Redesigning a minibinder for a DUF4214 protein

The starting design was a 76-residue helical minibinder that rested its second helix against a DUF4214 domain-containing protein from Burkholderiales. A loop and the third helix extended the contact.

Target: MHLRQALLEGCAMAIISGKFGGSENITGTLGDDTIFPYTGFDLIDGGAGLDTVSAAFSRANVAFTKRNGLTTMDLVSGASTANTQWRLKNVERVSFDDGGVALDLLATQAAGKAALLIGAAAGAATLKDQLITGAVIRYFDSGATLLDGANALVGSGIIAGFAGGSDNTAFVNLLYRNLFDTAPSAETTAQLTALLDSNAYTQASLLASAAALQLNQDHIHLVGLQTTGLYFF

Starting binder: MSSRERREKFFRRLERIMKVLRRKPGEAAFKLYNIADVLYAFYRKGRISDESVEEAEKRLQEMIDEGGFPDEDFED

The binder's Val38, Leu39, Ala41 and Phe42 lay on a largely hydrophobic surface, flanked by salt bridges from binder Asp37 to target Arg138 and from binder Lys45 to target Asp129. All structures and binding changes here came from computer predictions, not measurements. Every mutation below was in the binder, and the contact partners listed belong to the target.

The first mutant combined p.Glu27Ala and p.Lys45Arg on the second helix. Glu27 had no steady partner, while Lys45 lay against Leu131 and Ile132 and paired with Asp129. It seemed from the prediction that this mutant bound more strongly than the start, and it became the current lead. Arg45 kept the same partners, and binder Ile48 gained target Phe162. Arginine's broad charged tip may suit the aspartate, although either mutation could have been responsible.

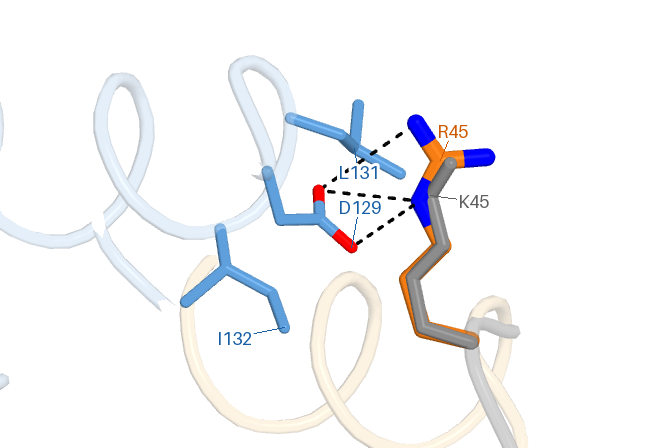
The p.Lys45Arg site, with the old side chain gray, the new one orange, and target Asp129, Leu131 and Ile132 blue. In every panel, a dashed line is a polar contact in that particular model; the discussion ignores those that don't recur across predictions.

Next came p.Val38Ile and p.Phe42Trp. Val38 had touched Ala135 and Val136, and Phe42 had nestled among Ala122, Ile132, Ile158 and Phe162. I'd call the pair a predicted loser for binding. Ile38 traded Val136 for Tyr139, Trp42 traded Ala122 for Val136, and binder Ile48 lost its contacts. Perhaps the larger ring fitted poorly.

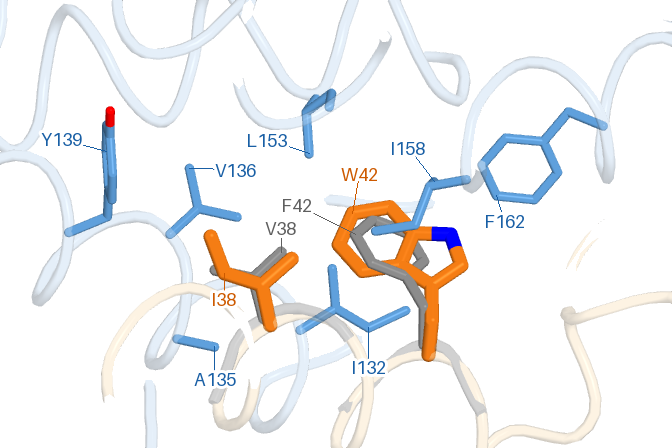
Mutations p.Phe42Trp and p.Val38Ile, with target Ile132, Val136, Tyr139 and Phe162.

Another mutant carried p.Arg45Gly, p.Arg47Asp, p.Ile48Val and p.Arg59Val. Arg45 had held Asp129; in the loop, Arg47 had hydrogen-bonded to Thr126 and the Ala122 backbone, and Ile48 had touched Ile158 and Phe162. On the third helix, Arg59 had reached Val154, Gly155 and Ser156. The predicted effect on affinity was severely detrimental. The binder shifted, positions 45, 47 and 48 disengaged, and Val59 kept only Ser156. Losing so many polar anchors probably hurt.

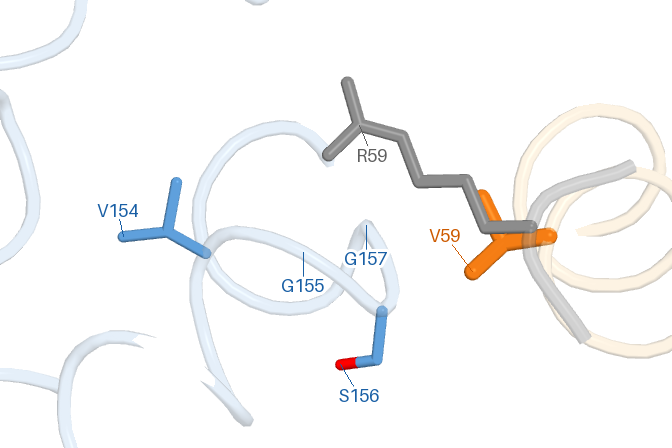
Mutation p.Arg59Val beside target Val154, Gly155 and Ser156.

Mutations p.Leu39Phe and p.Ala41Ser changed a leucine touching Ile158 and an alanine facing Leu131 and Ile132. This mutant appeared to bind less strongly than the current lead in the model. Both replacements kept their partners, though binder Ile48 lost Phe162. A hydroxyl may have been unwelcome among greasy side chains, or the ring too bulky.

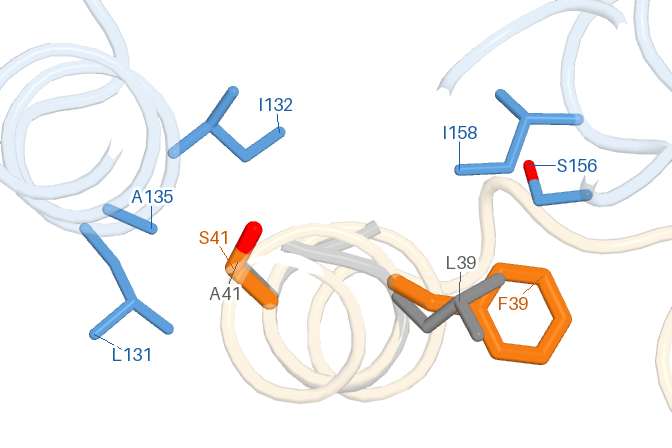
Mutations p.Ala41Ser and p.Leu39Phe, with target Leu131, Ile132 and Ile158.

Then p.Val38Ile returned with p.Ile48Leu, altering the contacts with Ala135 and Val136, and with Ile158 and Phe162. I'd call this one a predicted winner, and both mutations were carried forward. Ile38 added Tyr139 without giving up Val136, while Leu48 only grazed Ile158. Binder Ser52 and Glu55 picked up target Gly157. Isoleucine's extra carbon plausibly improved the packing, which made tryptophan the likelier culprit in the earlier pairing.

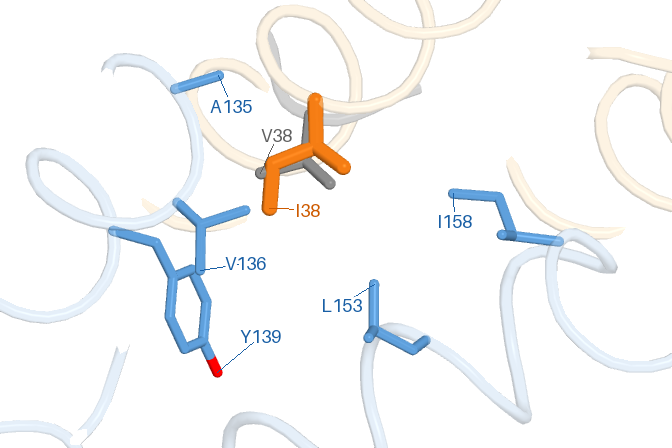
Mutation p.Val38Ile among target Ala135, Val136 and Tyr139.

The pair p.Arg47Asn and p.Ser52Phe replaced the arginine bonded to Ala122 and Thr126 and a third-helix serine bonded to the backbone of Gly157 and Gly161. The expected effect on affinity was strongly detrimental. Asn47 had no steady partner, probably being too short. Phe52 lay over Gly157, Ile158 and Gly161, but could not supply serine's hydrogen bonds.

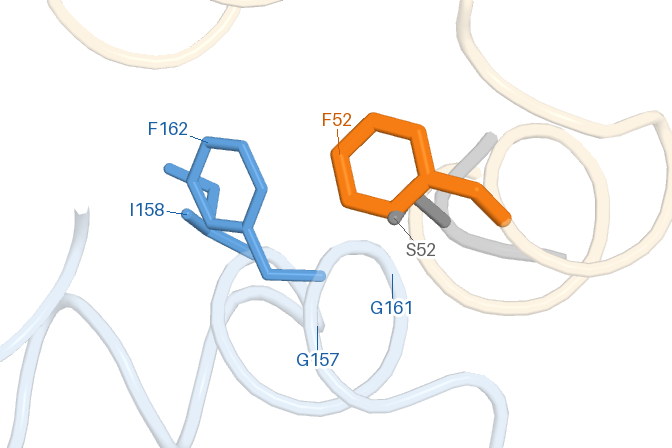
Mutation p.Ser52Phe, with target Gly157, Ile158 and Gly161.

With p.Ile38Glu and p.Arg45Glu, acids replaced the isoleucine on Ala135, Val136 and Tyr139 and the arginine paired with Asp129. Predicted binding seemed far weaker than the current lead's. No reliable binding arrangement emerged. Burying one carboxylate and pointing another at an aspartate could each have been costly.

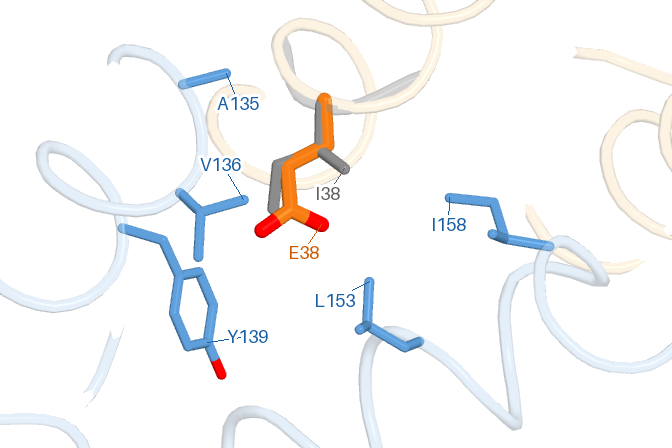
Mutation p.Ile38Glu laid onto the earlier design's pose, near target Ala135, Val136 and Tyr139.

The next mutant brought together p.Met18Arg, p.Asn34Leu, p.Arg59Ala and p.Phe74Leu. Met18 and Phe74 had no steady partners, Asn34 touched Tyr139, and Arg59 lay on Gly155 and Ser156. I'd call the set a winner for predicted binding, and it became the current lead. Leu34 packed against both Arg138 and Tyr139, Ala59 kept Ser156, and binder Leu39 also reached Ser156. Leucine may have suited the tyrosine ring and arginine's hydrocarbon stem, but its contribution was not isolated.

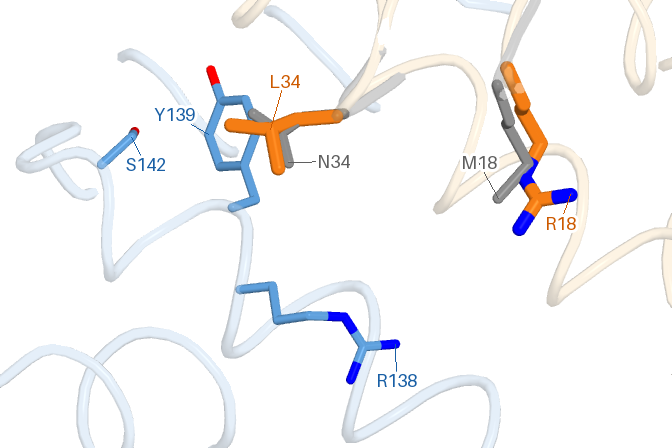
Mutations p.Asn34Leu and p.Met18Arg, with target Arg138, Tyr139 and Ser142.

Mutations p.Leu21Ala and p.Ala56Asn changed a first-helix leucine with no steady target contact and a third-helix alanine that brushed Ser156 and Gly157. The computed effect on affinity was very detrimental. Asn56 bonded to the Ser156 backbone, yet binder Leu34, Ile38 and Leu39 each lost a partner. Asparagine may have crowded the interface, or losing leucine may have loosened the binder's fold.

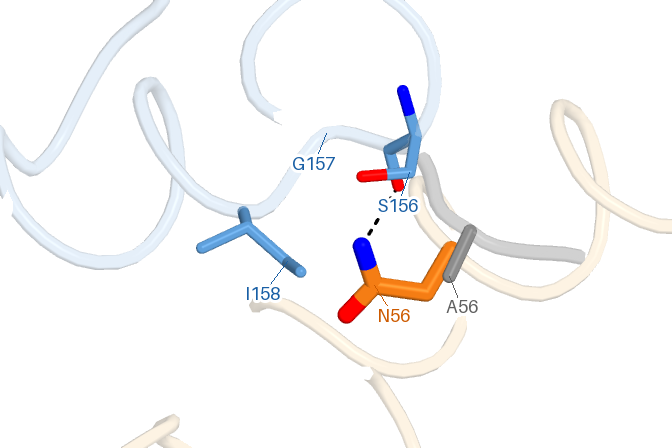
Mutation p.Ala56Asn beside target Ser156, Gly157 and Ile158.

Then p.Phe42Leu and p.Arg45Asp replaced the ring among Ala122, Ile132, Ile158 and Phe162 and the partner of Asp129. It seemed that this mutant bound far less strongly in the model. Its placement was too uncertain to read contacts from. Like charges probably repelled, and leucine may have underfilled the pocket.

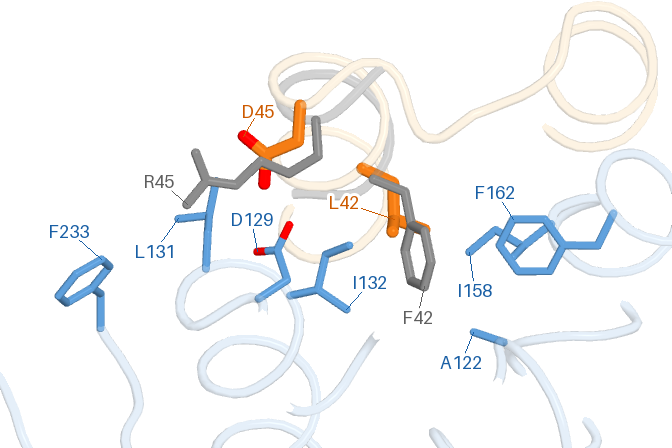
Mutations p.Phe42Leu and p.Arg45Asp laid onto the earlier design's pose, with target Asp129, Ile132, Ile158 and Phe162.

Another mutant combined p.Ile38Leu, p.Arg45Ala, p.Arg47Trp and p.Ala56Gly. The old residues had covered the Val136 patch, paired with Asp129, bonded to Ala122 and Thr126, and skimmed Ser156 and Gly157, respectively. I'd call it a heavy loser for predicted binding. Leu38 kept isoleucine's partners and Gly56 made a backbone bond to Ser156, but Ala45 retained only Ile132 and Trp47 only Phe162. Hydrophobic contact apparently could not replace the arginines' polar interactions.

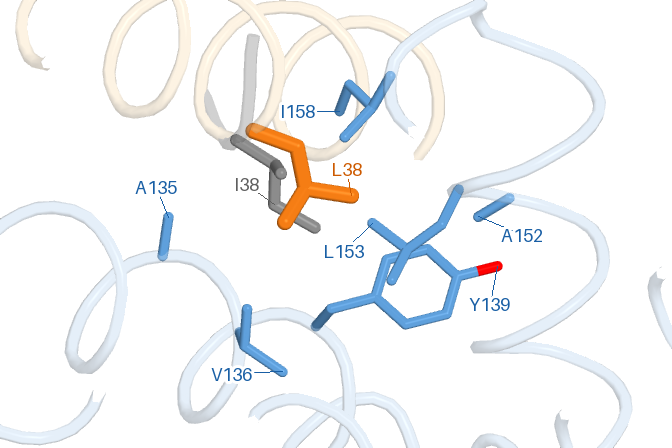
Mutation p.Ile38Leu among target Ala135, Val136 and Tyr139.

Of the residues changed by p.Arg23Glu, p.Ser49Thr, p.Glu57Thr and p.Glu62Ala, only the loop's Ser49 touched the target, lightly, at Gly161. Little or no effect on affinity was expected, and the current lead stayed. Thr49 still brushed Gly161, Glu23 grazed target His2, and binder Ser52 lost its bond to Gly157. The mutated positions were probably too peripheral to matter.

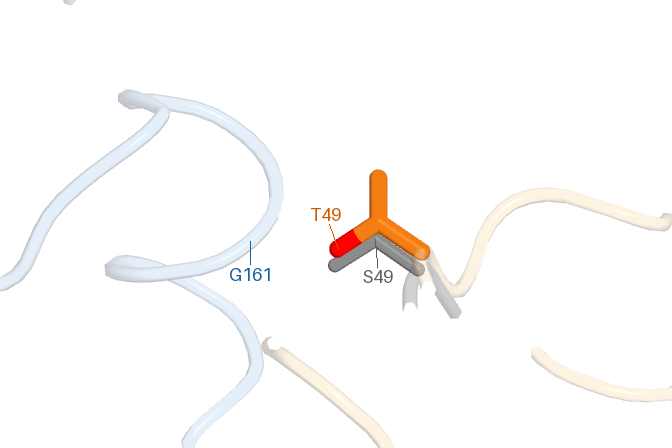
Mutation p.Ser49Thr beside target Gly161.

Next were p.Lys31Ser, p.Ile38Phe, p.Phe42Lys and p.Ala59Arg. Lys31 had grazed Tyr139, Ile38 and Phe42 had filled the hydrophobic center, and Ala59 had touched Ser156. The prediction suggested much weaker binding than the current lead's. The model found no convincing placement. A charged lysine in the greasy pocket was the obvious suspect, though a ring at 38 may also have clashed.

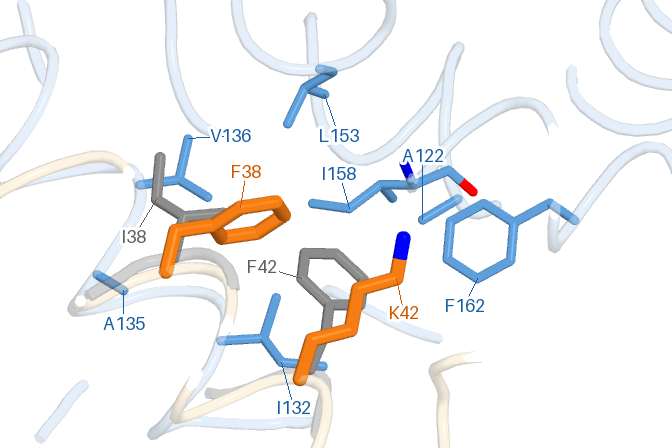
Mutations p.Ile38Phe and p.Phe42Lys laid onto the earlier design's pose, with target Ile132, Val136, Ile158 and Phe162.

A further mutant carried p.Ile35Phe, p.Arg47His, p.Ala56Asn and p.Ala59Ile. Ile35 had touched Ala152, Arg47 had reached Ala122, Thr126 and Phe162, and both alanines had sat by Ser156. I'd call this a predicted loser. The binder moved: Phe35 and Asn56 met Ser156, Ile59 grazed Gly155, and His47 kept only Phe162. Added bulk may have displaced the helices, since binder Leu39 also lost its contacts.

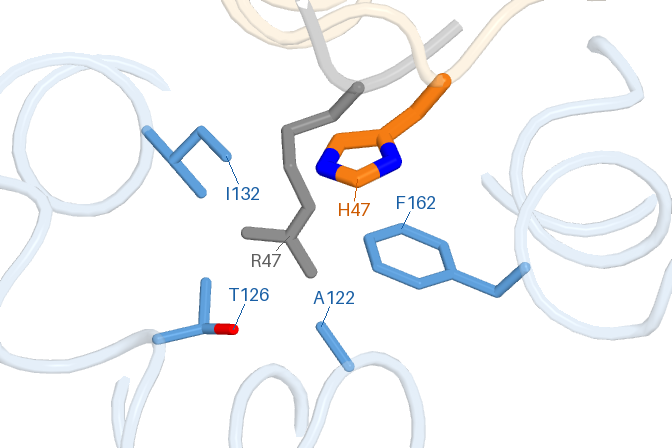
Mutation p.Arg47His, with target Ala122, Thr126 and Phe162.

Mutations p.Ser49Thr and p.Ser52Ala changed the serine brushing Gly161 and the one bonded to Gly157 and Gly161. The predicted effect on affinity was negligible, so neither was kept. Thr49 stayed marginal, and Ala52 rested on Gly161. Serine's hydrogen bonds thus looked dispensable, suggesting that the earlier mutant with Phe52 had suffered from bulk or from losing Arg47.

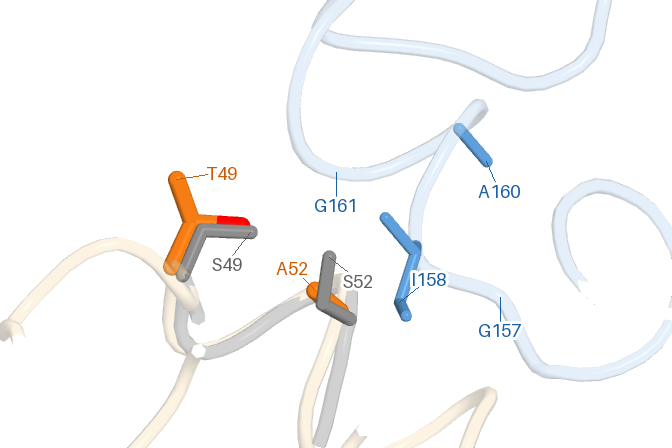
Mutations p.Ser52Ala and p.Ser49Thr, with target Gly157, Ile158 and Gly161.

The pair p.Lys24Met and p.Arg47His replaced a loop lysine with no steady partner and the arginine bonded to Ala122 and Thr126. This mutant seemed to bind less strongly than the current lead in the model. Met24 stayed out of contact, and His47 packed against Ile132 and Phe162 but made neither hydrogen bond. Histidine probably lacked arginine's reach.

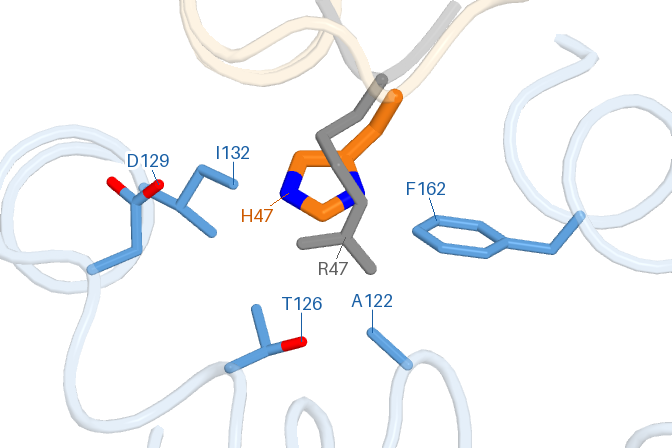
Mutation p.Arg47His, with target Ala122, Thr126, Ile132 and Phe162.

The best design overall carried p.Met18Arg, p.Glu27Ala, p.Asn34Leu, p.Val38Ile, p.Lys45Arg, p.Ile48Leu, p.Arg59Ala and p.Phe74Leu. It was predicted to bind far better than the start, with a confidently modelled interface.

Final binder: MSSRERREKFFRRLERIRKVLRRKPGAAAFKLYLIADILYAFYRRGRLSDESVEEAEKALQEMIDEGGFPDEDLED

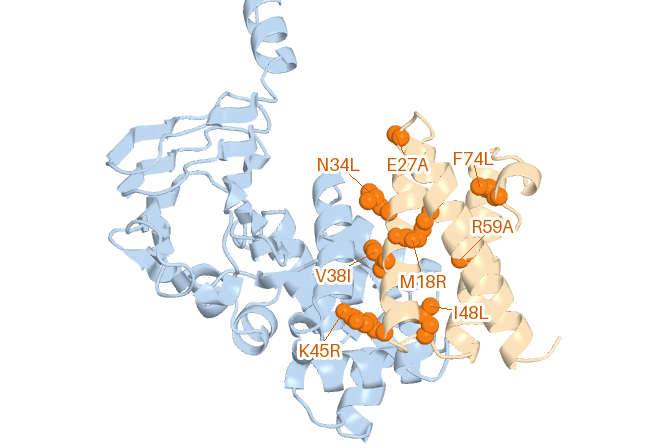
The whole final complex, with the target pale blue, the binder pale orange, and side chains that differ from the start as orange spheres.

For this target, the predictions favored a hydrophobic helix face with charged edges. At its center, binder Phe42 sat among target Ala122, Ile132, Ile158 and Phe162, supported by Ile38, Leu39 and a small Ala41, with Leu34 and Ile35 extending the surface. At the edges, binder Asp37 paired with target Arg138, Arg45 with target Asp129, and the long Arg47 reached target Thr126 and the Ala122 backbone. Small residues suited binder positions 52, 56 and 59.

Although mutations were always tested in groups, the predictions argued against charges at 38 or 42, resizing the ring at 42, acidic or tiny residues at 45, bulk along the third helix's contact face, and any tested replacement of Arg47.